# Designing a nanobody against a FeoA-like protein

The target is the ferrous iron transporter FeoA-like domain-containing protein from Erysipelotrichaceae.

Target sequence: MRLKDVPLSSTVKVVSIDLNEDTKRRLQSLGMLPGTPLQVLHRKKSGTMVISLRSNRFAIGSKMSAGIEVDHV

Starting nanobody, numbered sequentially along the chain: QVQLQESGGGLVQAGGSLRLSCAASGGTSSIYVMAWFRQAPGKAREFAAGILWRSGSTDYEDSVKGRFTISRDNAKNTMYLQMNSLKPEDTAVYYCAAGRLDLEIIPLSDNLYDYWGKGTQVTVSS

This is the structural model for those sequences.
């Protein structure tokens, strides 16, 4: 499933990143690697999500969250 | 090398407005995100507002949404924070932060920002 569709307070694991190579590489440098858990903390009406990854919080837009494949922990 | 200088802080009555500025100088071509953090007395430094330098996309902490507006002037390498309808709870030292993360994301954790200003005091009296 896509990260954009993950319910609030859910923890999922990263499967793959279907974004351009430069974006993918930089996300991976933040620790967004296959099997890495992440948690959806908040969702705004705009489609912006707040996620937690390795104890850091990020606001990400819907274009980016639509390109991140995740699965159940 | 990258230097951030805040200005525009001061004392203002509740309901008033202030506009903060953060001028960036030095190797500014590596800045991709800028943000305002604030630290109230006795509290941790917390995210208030952020802006992606290339796209102009913004994010705000819920307690300031609708009252604060972040903007940027890429030609001047300057970020602004327009603060309206100020409350005593907005009293804090406001810090400008800049990050080298070349992504369309806004970090909400202060440890992900590479450069920091010295801070400017905003005091809102009741």
């Amino acid at each position: 499933m896509r990260l954009k569709d993950v319910p609030l307070s859910s923890t999922v694991k990263v499967v793959s990143i279907d974004l351009n190579e430069d974006t993918k590489r930089r996300l991976q440098s933040l620790g967004m690697l296959p099997g890495t858990p992440l948690q959806v903390l908040h969702r705004k009406k705009s489609g912006t999500m707040v996620i937690s990854l390795r104890s850091n919080r990020f606001a990400i837009g819907s274009k980016m969250s639509a390109g991140i494949e995740v699965d159940h922990v | 090398q990258v230097q951030l200088q805040e200005s525009g802080g001061g004392l203002v009555q509740a309901g008033g407005s202030l506009r903060l500025s953060c001028a960036a100088s030095g190797g500014t071509s590596s800045i991709y995100v800028m943000a305002w953090f604030r630290q109230a007395p006795g509290k941790a430094r917390e995210f208030a507002a952020g802006i992606l330098w290339r796209s102009g996309s913004t994010d705000y902490e819920d307690s300031v949404k609708g009252r604060f507006t972040i903007s940027r002037d890429n030609a001047k390498n300057t970020m602004y924070l327009q603060m309206n309808s100020l409350k005593p709870e907005d009293t804090a030292v406001y810090y400008c932060a800049a990050g080298r993360l070349d992504l369309e994301i806004i970090p909400l954790s202060d440890n992900l920002y590479d450069y920091w200003g010295k801070g400017t005091q905003v005091t809102v009296s009741s």

Every structure and effect on binding described here comes from computation, not experiment.

## Round 1

Is L112D a favourable replacement for binding the target? No, it is predicted to be unfavourable. In the binder's CDR3, Leu112 rests against target Asn56 and Phe58, while aspartate keeps only the Phe58 contact. A charged group is probably a poor neighbour for that aromatic ring. The starting sequence remains the working design.

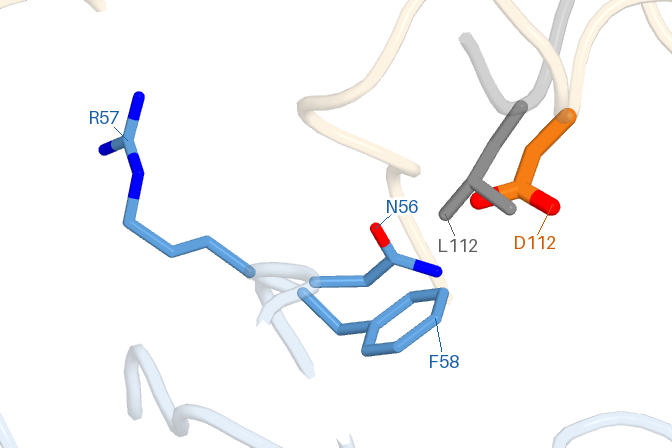
L112D near target Asn56, Arg57 and Phe58, with the old side chain gray, the new one orange and target residues blue. Each close-up shows one of several predicted models, with close polar atoms joined by dashes; some don't hold up in repeat predictions, and the text doesn't count them.

## Round 2

Does the L103G variant hold onto the target as well as before? No, it is expected to hold on less well. Binder Leu103 lies against Thr23, Arg26 and Leu27 of a target helix, whereas glycine only grazes target Thr23 and Met64. Binder Leu101 picks up a contact with target Arg26, but binder Asp102 loses its salt bridge there. The helix seems to need a side chain to cover it, and Leu103 stays.

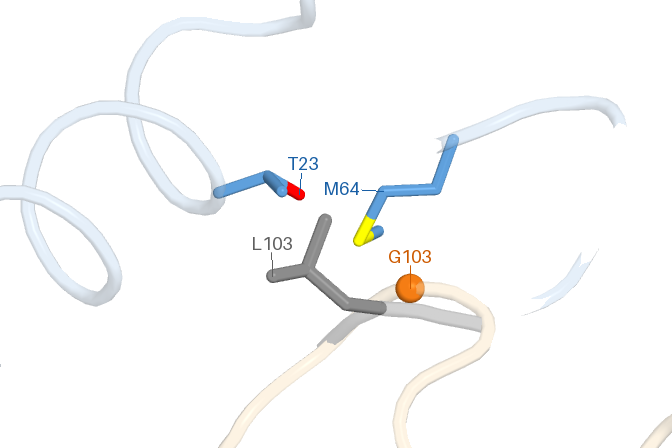
L103G beside target Thr23 and Met64, with the old binder overlaid on the new pose.

## Round 3

What do L108S and L112N together do to binding? They weaken predicted binding greatly. Binder Leu108 sits against target Val50, Arg57 and Phe58, and binder Leu112 shares that ring. The variant has no reliable pose, so its contacts are unknown. Losing hydrophobic cover is a plausible cause, though neither replacement can be singled out. Both leucines stay.

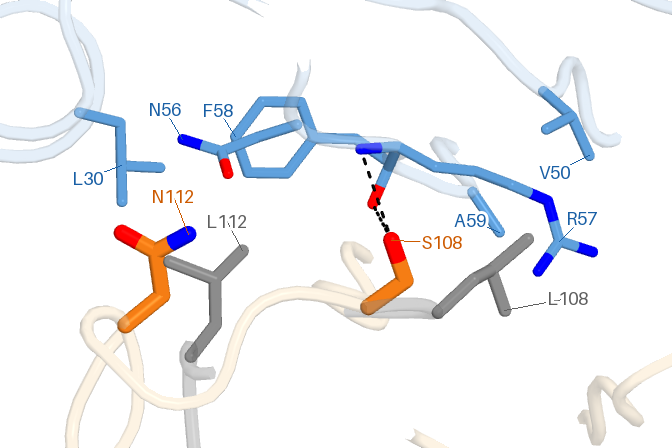
L108S and L112N, with target residues including Val50, Asn56, Arg57 and Phe58.

## Round 4

True or false: the L101M variant binds less tightly than the working design. False; modelled binding is roughly equal. Binder Leu101 touches target Leu30, and methionine keeps that contact while also reaching target Phe58. Either nonpolar side chain appears adequate, and the extra contact brings no evident gain. Leu101 is retained.

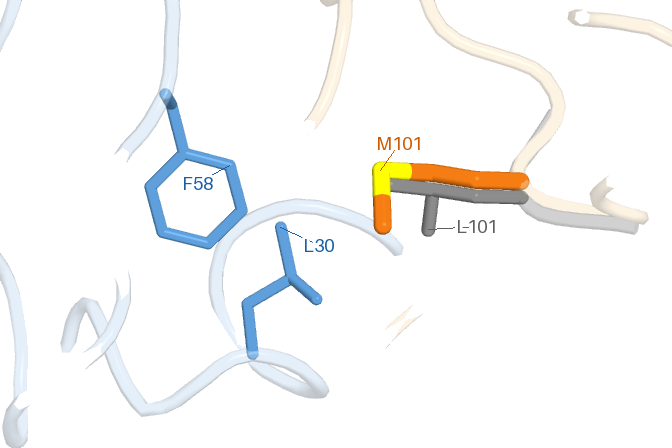
L101M beside target Leu30 and Phe58.

## Round 5

Is the pairing of I105T and I106V favourable for binding? No, the prediction is strongly unfavourable. Binder Ile105 nestles among target Phe58, Ile60 and Met64, while binder Ile106 forms a backbone-to-backbone hydrogen bond with target Ala59. The variant cannot be placed with confidence. Threonine's hydroxyl may suit that oily patch poorly, but its effect is not separated from valine's. Neither is kept.

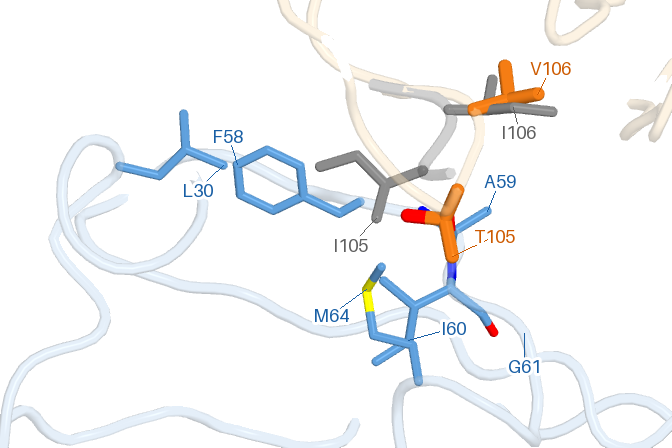
I105T and I106V overlaid on the earlier design's pose, near target Phe58, Ala59, Ile60 and Met64.

## Round 6

Does the I106R variant grip the target as well as before? No, its predicted grip is weaker. Binder Ile106 bonds to target Ala59 through its backbone, which arginine could do in principle, yet no dependable pose emerges. A long, charged side chain may be hard to accommodate beside this target strand. Ile106 stays.

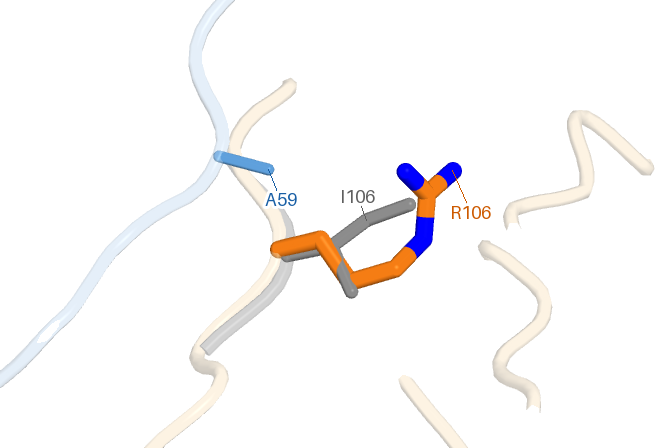
I106R beside target Ala59.

## Round 7

What do E104D and S109D do to binding? They strengthen it in the model. Binder position 104 only brushes the target, before and after. At binder position 109, aspartate keeps serine's hydrogen bond to the backbone of target Arg57, and trades contact with target Asn56 for packing and a salt bridge with Arg57. Binder Pro107 also meets target Phe58, and binder Leu108 gains another backbone hydrogen bond with Arg57.

Charge pairing is an attractive explanation, although the replacements arrive together. Both enter the working design.

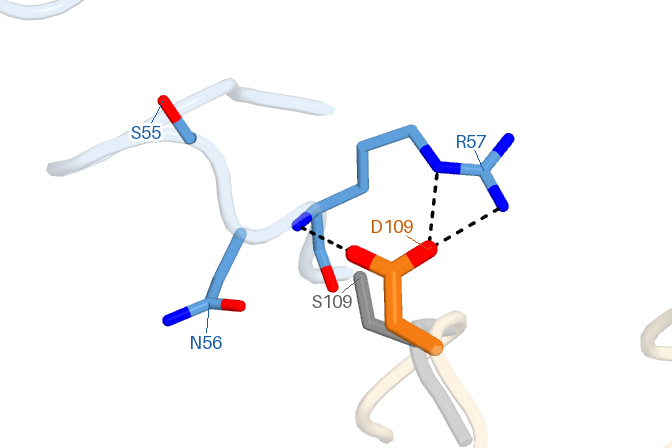
S109D beside target Ser55, Asn56 and Arg57.

## Round 8

True or false: the variant with W53I and S57N binds less tightly than the working design. False; it is predicted to bind more tightly. Both positions lie in the binder's CDR2, and neither makes lasting contact with the target before or after. The contacts do not explain the gain. Both replacements are carried forward.

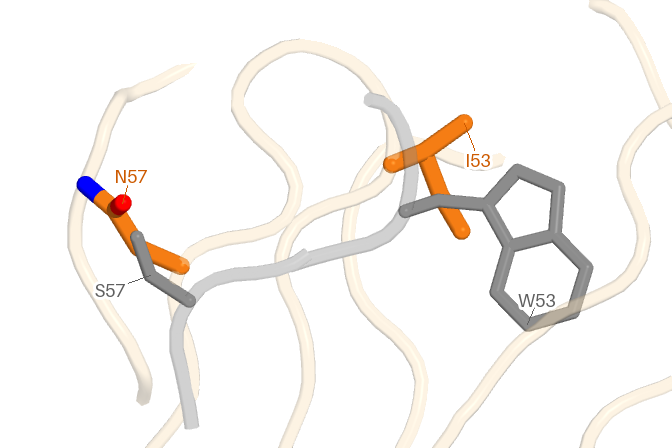
W53I and S57N, with no target residue close enough to draw.

## Round 9

Is V33Q a favourable replacement? Yes, it is computed to favour binding. Neither valine nor glutamine at this CDR1 position steadily touches the target, and elsewhere binder Asn111 loses its hydrogen bond to target Asn56. Nothing in those contacts accounts for the improvement. Gln33 joins the working design.

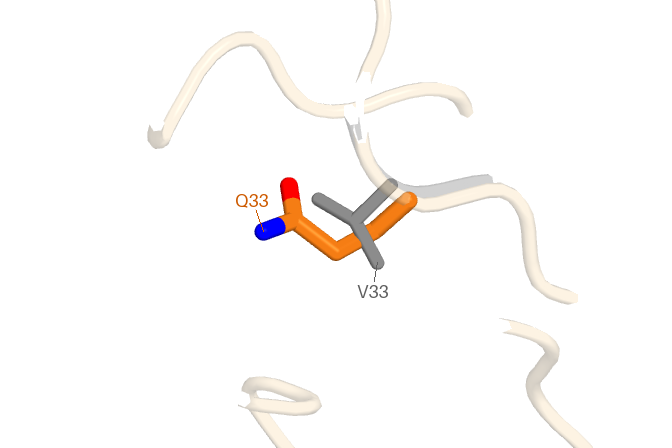
V33Q, with no target residue near enough to show.

## Round 10

With L103Q and I105F, does the binder hold on as well as before? No, it is expected to hold on far less well. Binder Gln103 loses leucine's contacts with target Thr23, Arg26 and Leu27. Binder Phe105 keeps isoleucine's partners and adds target Leu27. The lost packing at 103 echoes round 2, but the bulkier ring could also contribute. Both replacements are dropped.

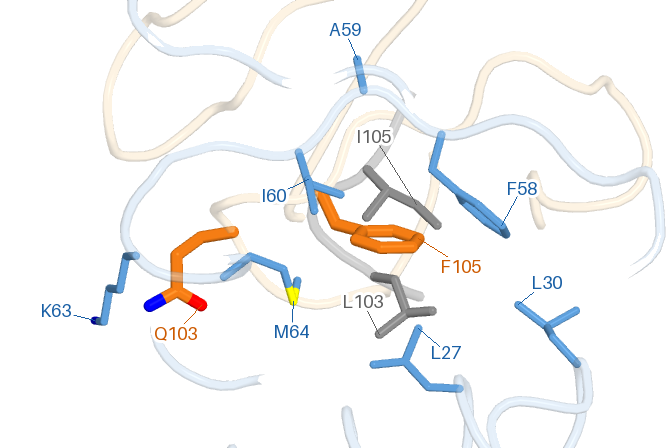
L103Q and I105F, with target residues including Leu27, Phe58, Ile60 and Met64.

## Round 11

What do I105W and D109Y do to binding? They weaken modelled binding sharply, leaving no trustworthy pose. Tryptophan may be too large for binder Ile105's place among target Phe58, Ile60 and Met64, and tyrosine lacks the charge that pairs binder Asp109 with target Arg57. Either or both could be responsible. The working design is unchanged.

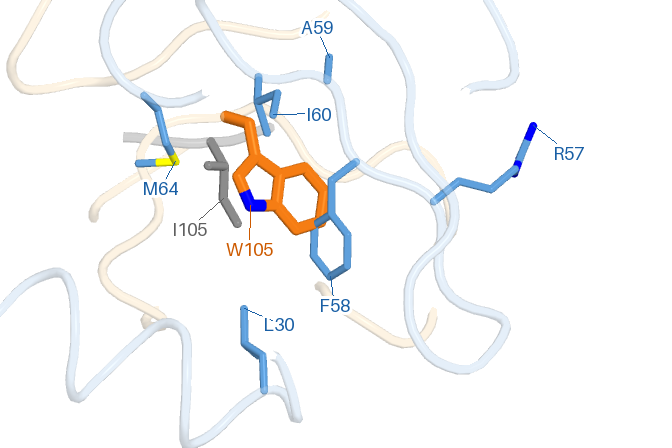
I105W overlaid on the earlier design's pose, near target Leu30, Phe58, Ile60 and Met64.

## Round 12

True or false: the variant with D102W and L108V binds less tightly than the working design. True, and by a wide predicted margin. Binder Trp102 still touches target Arg26 but cannot form aspartate's salt bridge. Binder Val108 keeps its backbone pairing with target Arg57, yet loses the additional hydrogen bond and no longer reaches target Val50 or Phe58. Binder Pro107 also leaves Phe58. Valine may be too short, though tryptophan's share is unknown. Neither is kept.

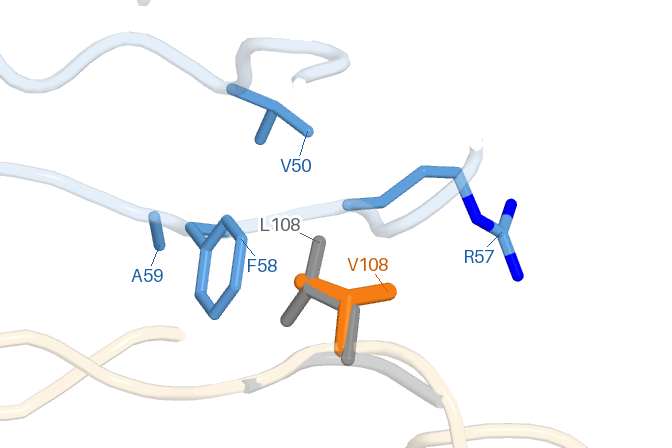
L108V beside target Val50, Arg57, Phe58 and Ala59.

## Round 13

Are D102E and D109S favourable together? No, they are predicted to be unfavourable. Binder Glu102 preserves the salt bridge to target Arg26. Binder Ser109 returns to target Asn56 and gives up the salt bridge to target Arg57, while binder Leu108 loses its additional hydrogen bond. This supports a role for Asp109 without isolating it. Both aspartates stay.

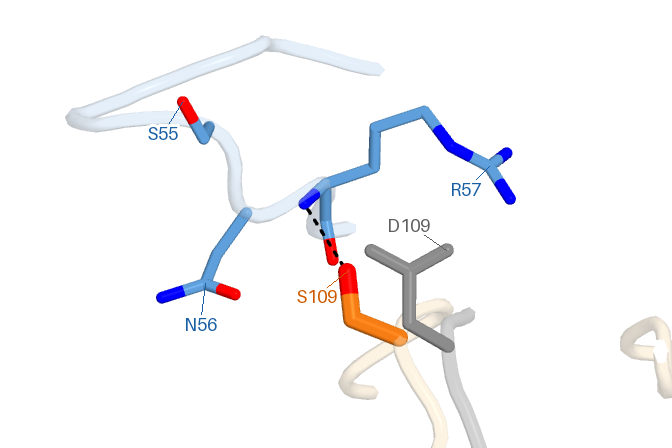
D109S beside target Ser55, Asn56 and Arg57.

## Round 14

Does the variant with D102G and L108M hold on as well as before? No, its computed hold is weaker. Binder Met108 reproduces leucine's contacts, while binder Gly102 loses the salt bridge and scarcely reaches target Arg26. Lost packing or a floppier loop may be the cause, though methionine could carry its own cost. The working design stands.

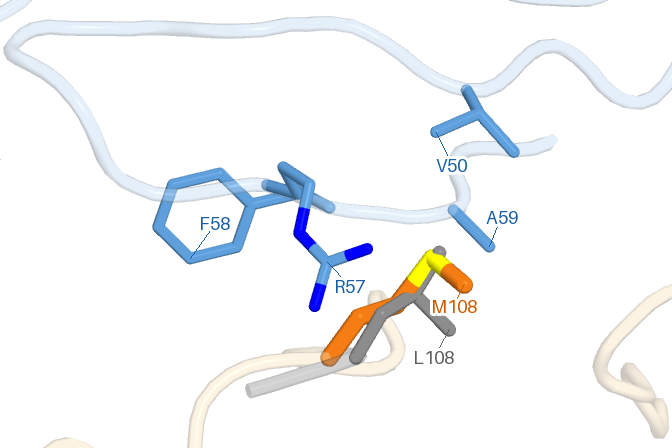
L108M beside target Val50, Arg57, Phe58 and Ala59.

## Round 15

What do D102N and I106L do to binding? Nothing notable; predicted binding holds steady. Binder Asn102 leans on target Arg26 without a salt bridge, and binder Leu106 keeps the backbone bond to target Ala59. The charge at 102 therefore looks dispensable, unless leucine offsets its loss. Neither replacement is adopted.

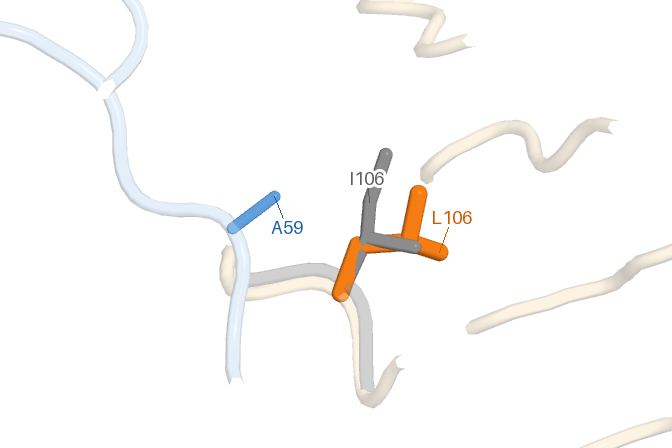
I106L beside target Ala59.

## Round 16

True or false: the variant with D59N and L101W binds less tightly than the working design. True, according to the prediction. In the binder's CDR2, Asn59 still touches target Ala59 but offers target Lys44 a hydrogen bond in place of a salt bridge. Binder Trp101, like leucine, contacts target Leu30. The lost charge, the added bulk or both may matter. Neither is carried forward.

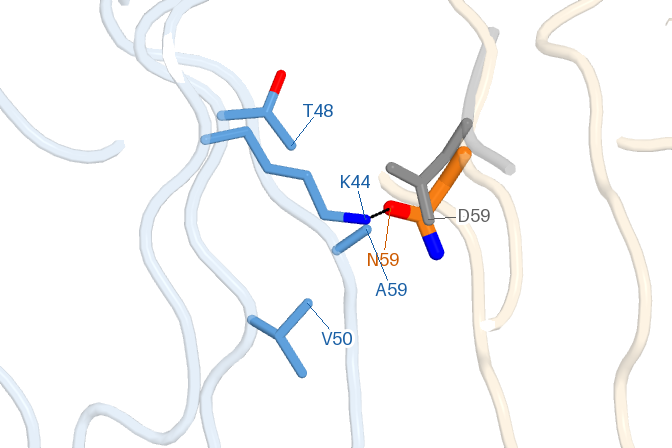
D59N beside target Lys44, Thr48, Val50 and Ala59.

## Round 17

Is combining L108W with L112H favourable for binding? No, it is modelled as unfavourable. Binder Trp108 reaches target His42 but loses target Phe58 and the additional hydrogen bond to target Arg57. Binder His112 keeps leucine's contacts, and both it and binder Asn111 gain hydrogen bonds to target Asn56. These apparently fail to make up for the missing leucines, which are retained.

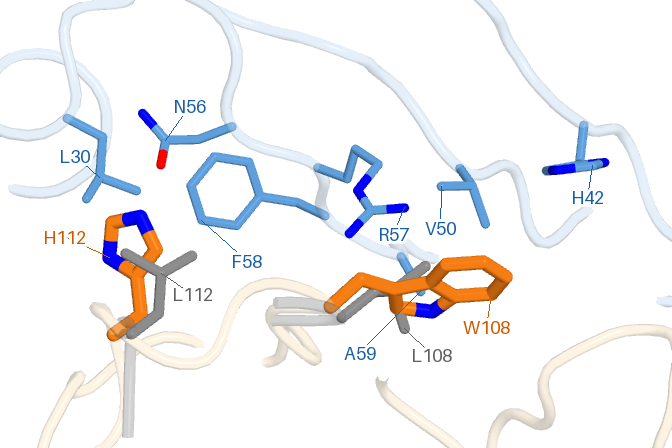
L108W and L112H, with target residues including His42, Val50, Asn56, Arg57 and Phe58.

## The resulting design

The best design carries V33Q, W53I, S57N, E104D and S109D. It is predicted to bind far better than the start, with a confidently modelled interface.

Final sequence: QVQLQESGGGLVQAGGSLRLSCAASGGTSSIYQMAWFRQAPGKAREFAAGILIRSGNTDYEDSVKGRFTISRDNAKNTMYLQMNSLKPEDTAVYYCAAGRLDLDIIPLDDNLYDYWGKGTQVTVSS

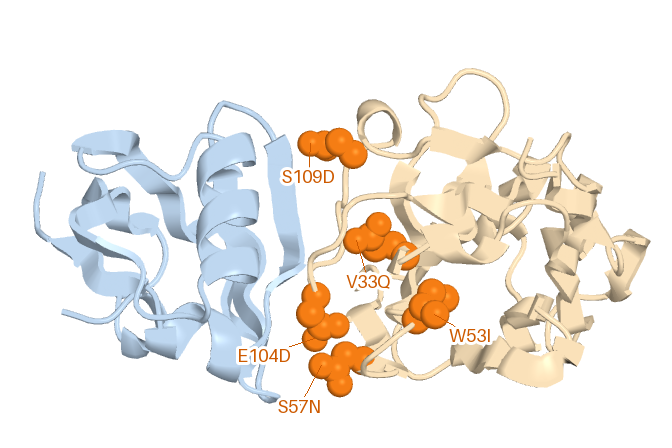
The whole final complex, with the target pale blue, the binder pale orange and side chains that differ from the start as orange spheres.

## What this target wants from a binder

The predictions favour a CDR3 with medium-sized aliphatic side chains: Leu103 against target Thr23, Arg26 and Leu27; Ile105 among target Phe58, Ile60 and Met64; and Leu108 and Leu112 around target Phe58. Binder position 101 accepts leucine or methionine. The backbones of binder residues 106 and 108 pair with target Ala59 and Arg57.

Around this core, the favoured design sets binder Asp109 against target Arg57 and binder Asp59 against target Lys44. At binder position 102, a modest side chain touching target Arg26 may matter more than charge. The predictions also favour binder Gln33, and Ile53 with Asn57, for reasons the contacts do not reveal.

In the binder, they argue against glycine at 103, arginine at 106 and aspartate at 112. Paired replacements further suggest avoiding polar residues or large rings in the aliphatic core, even where these add contacts.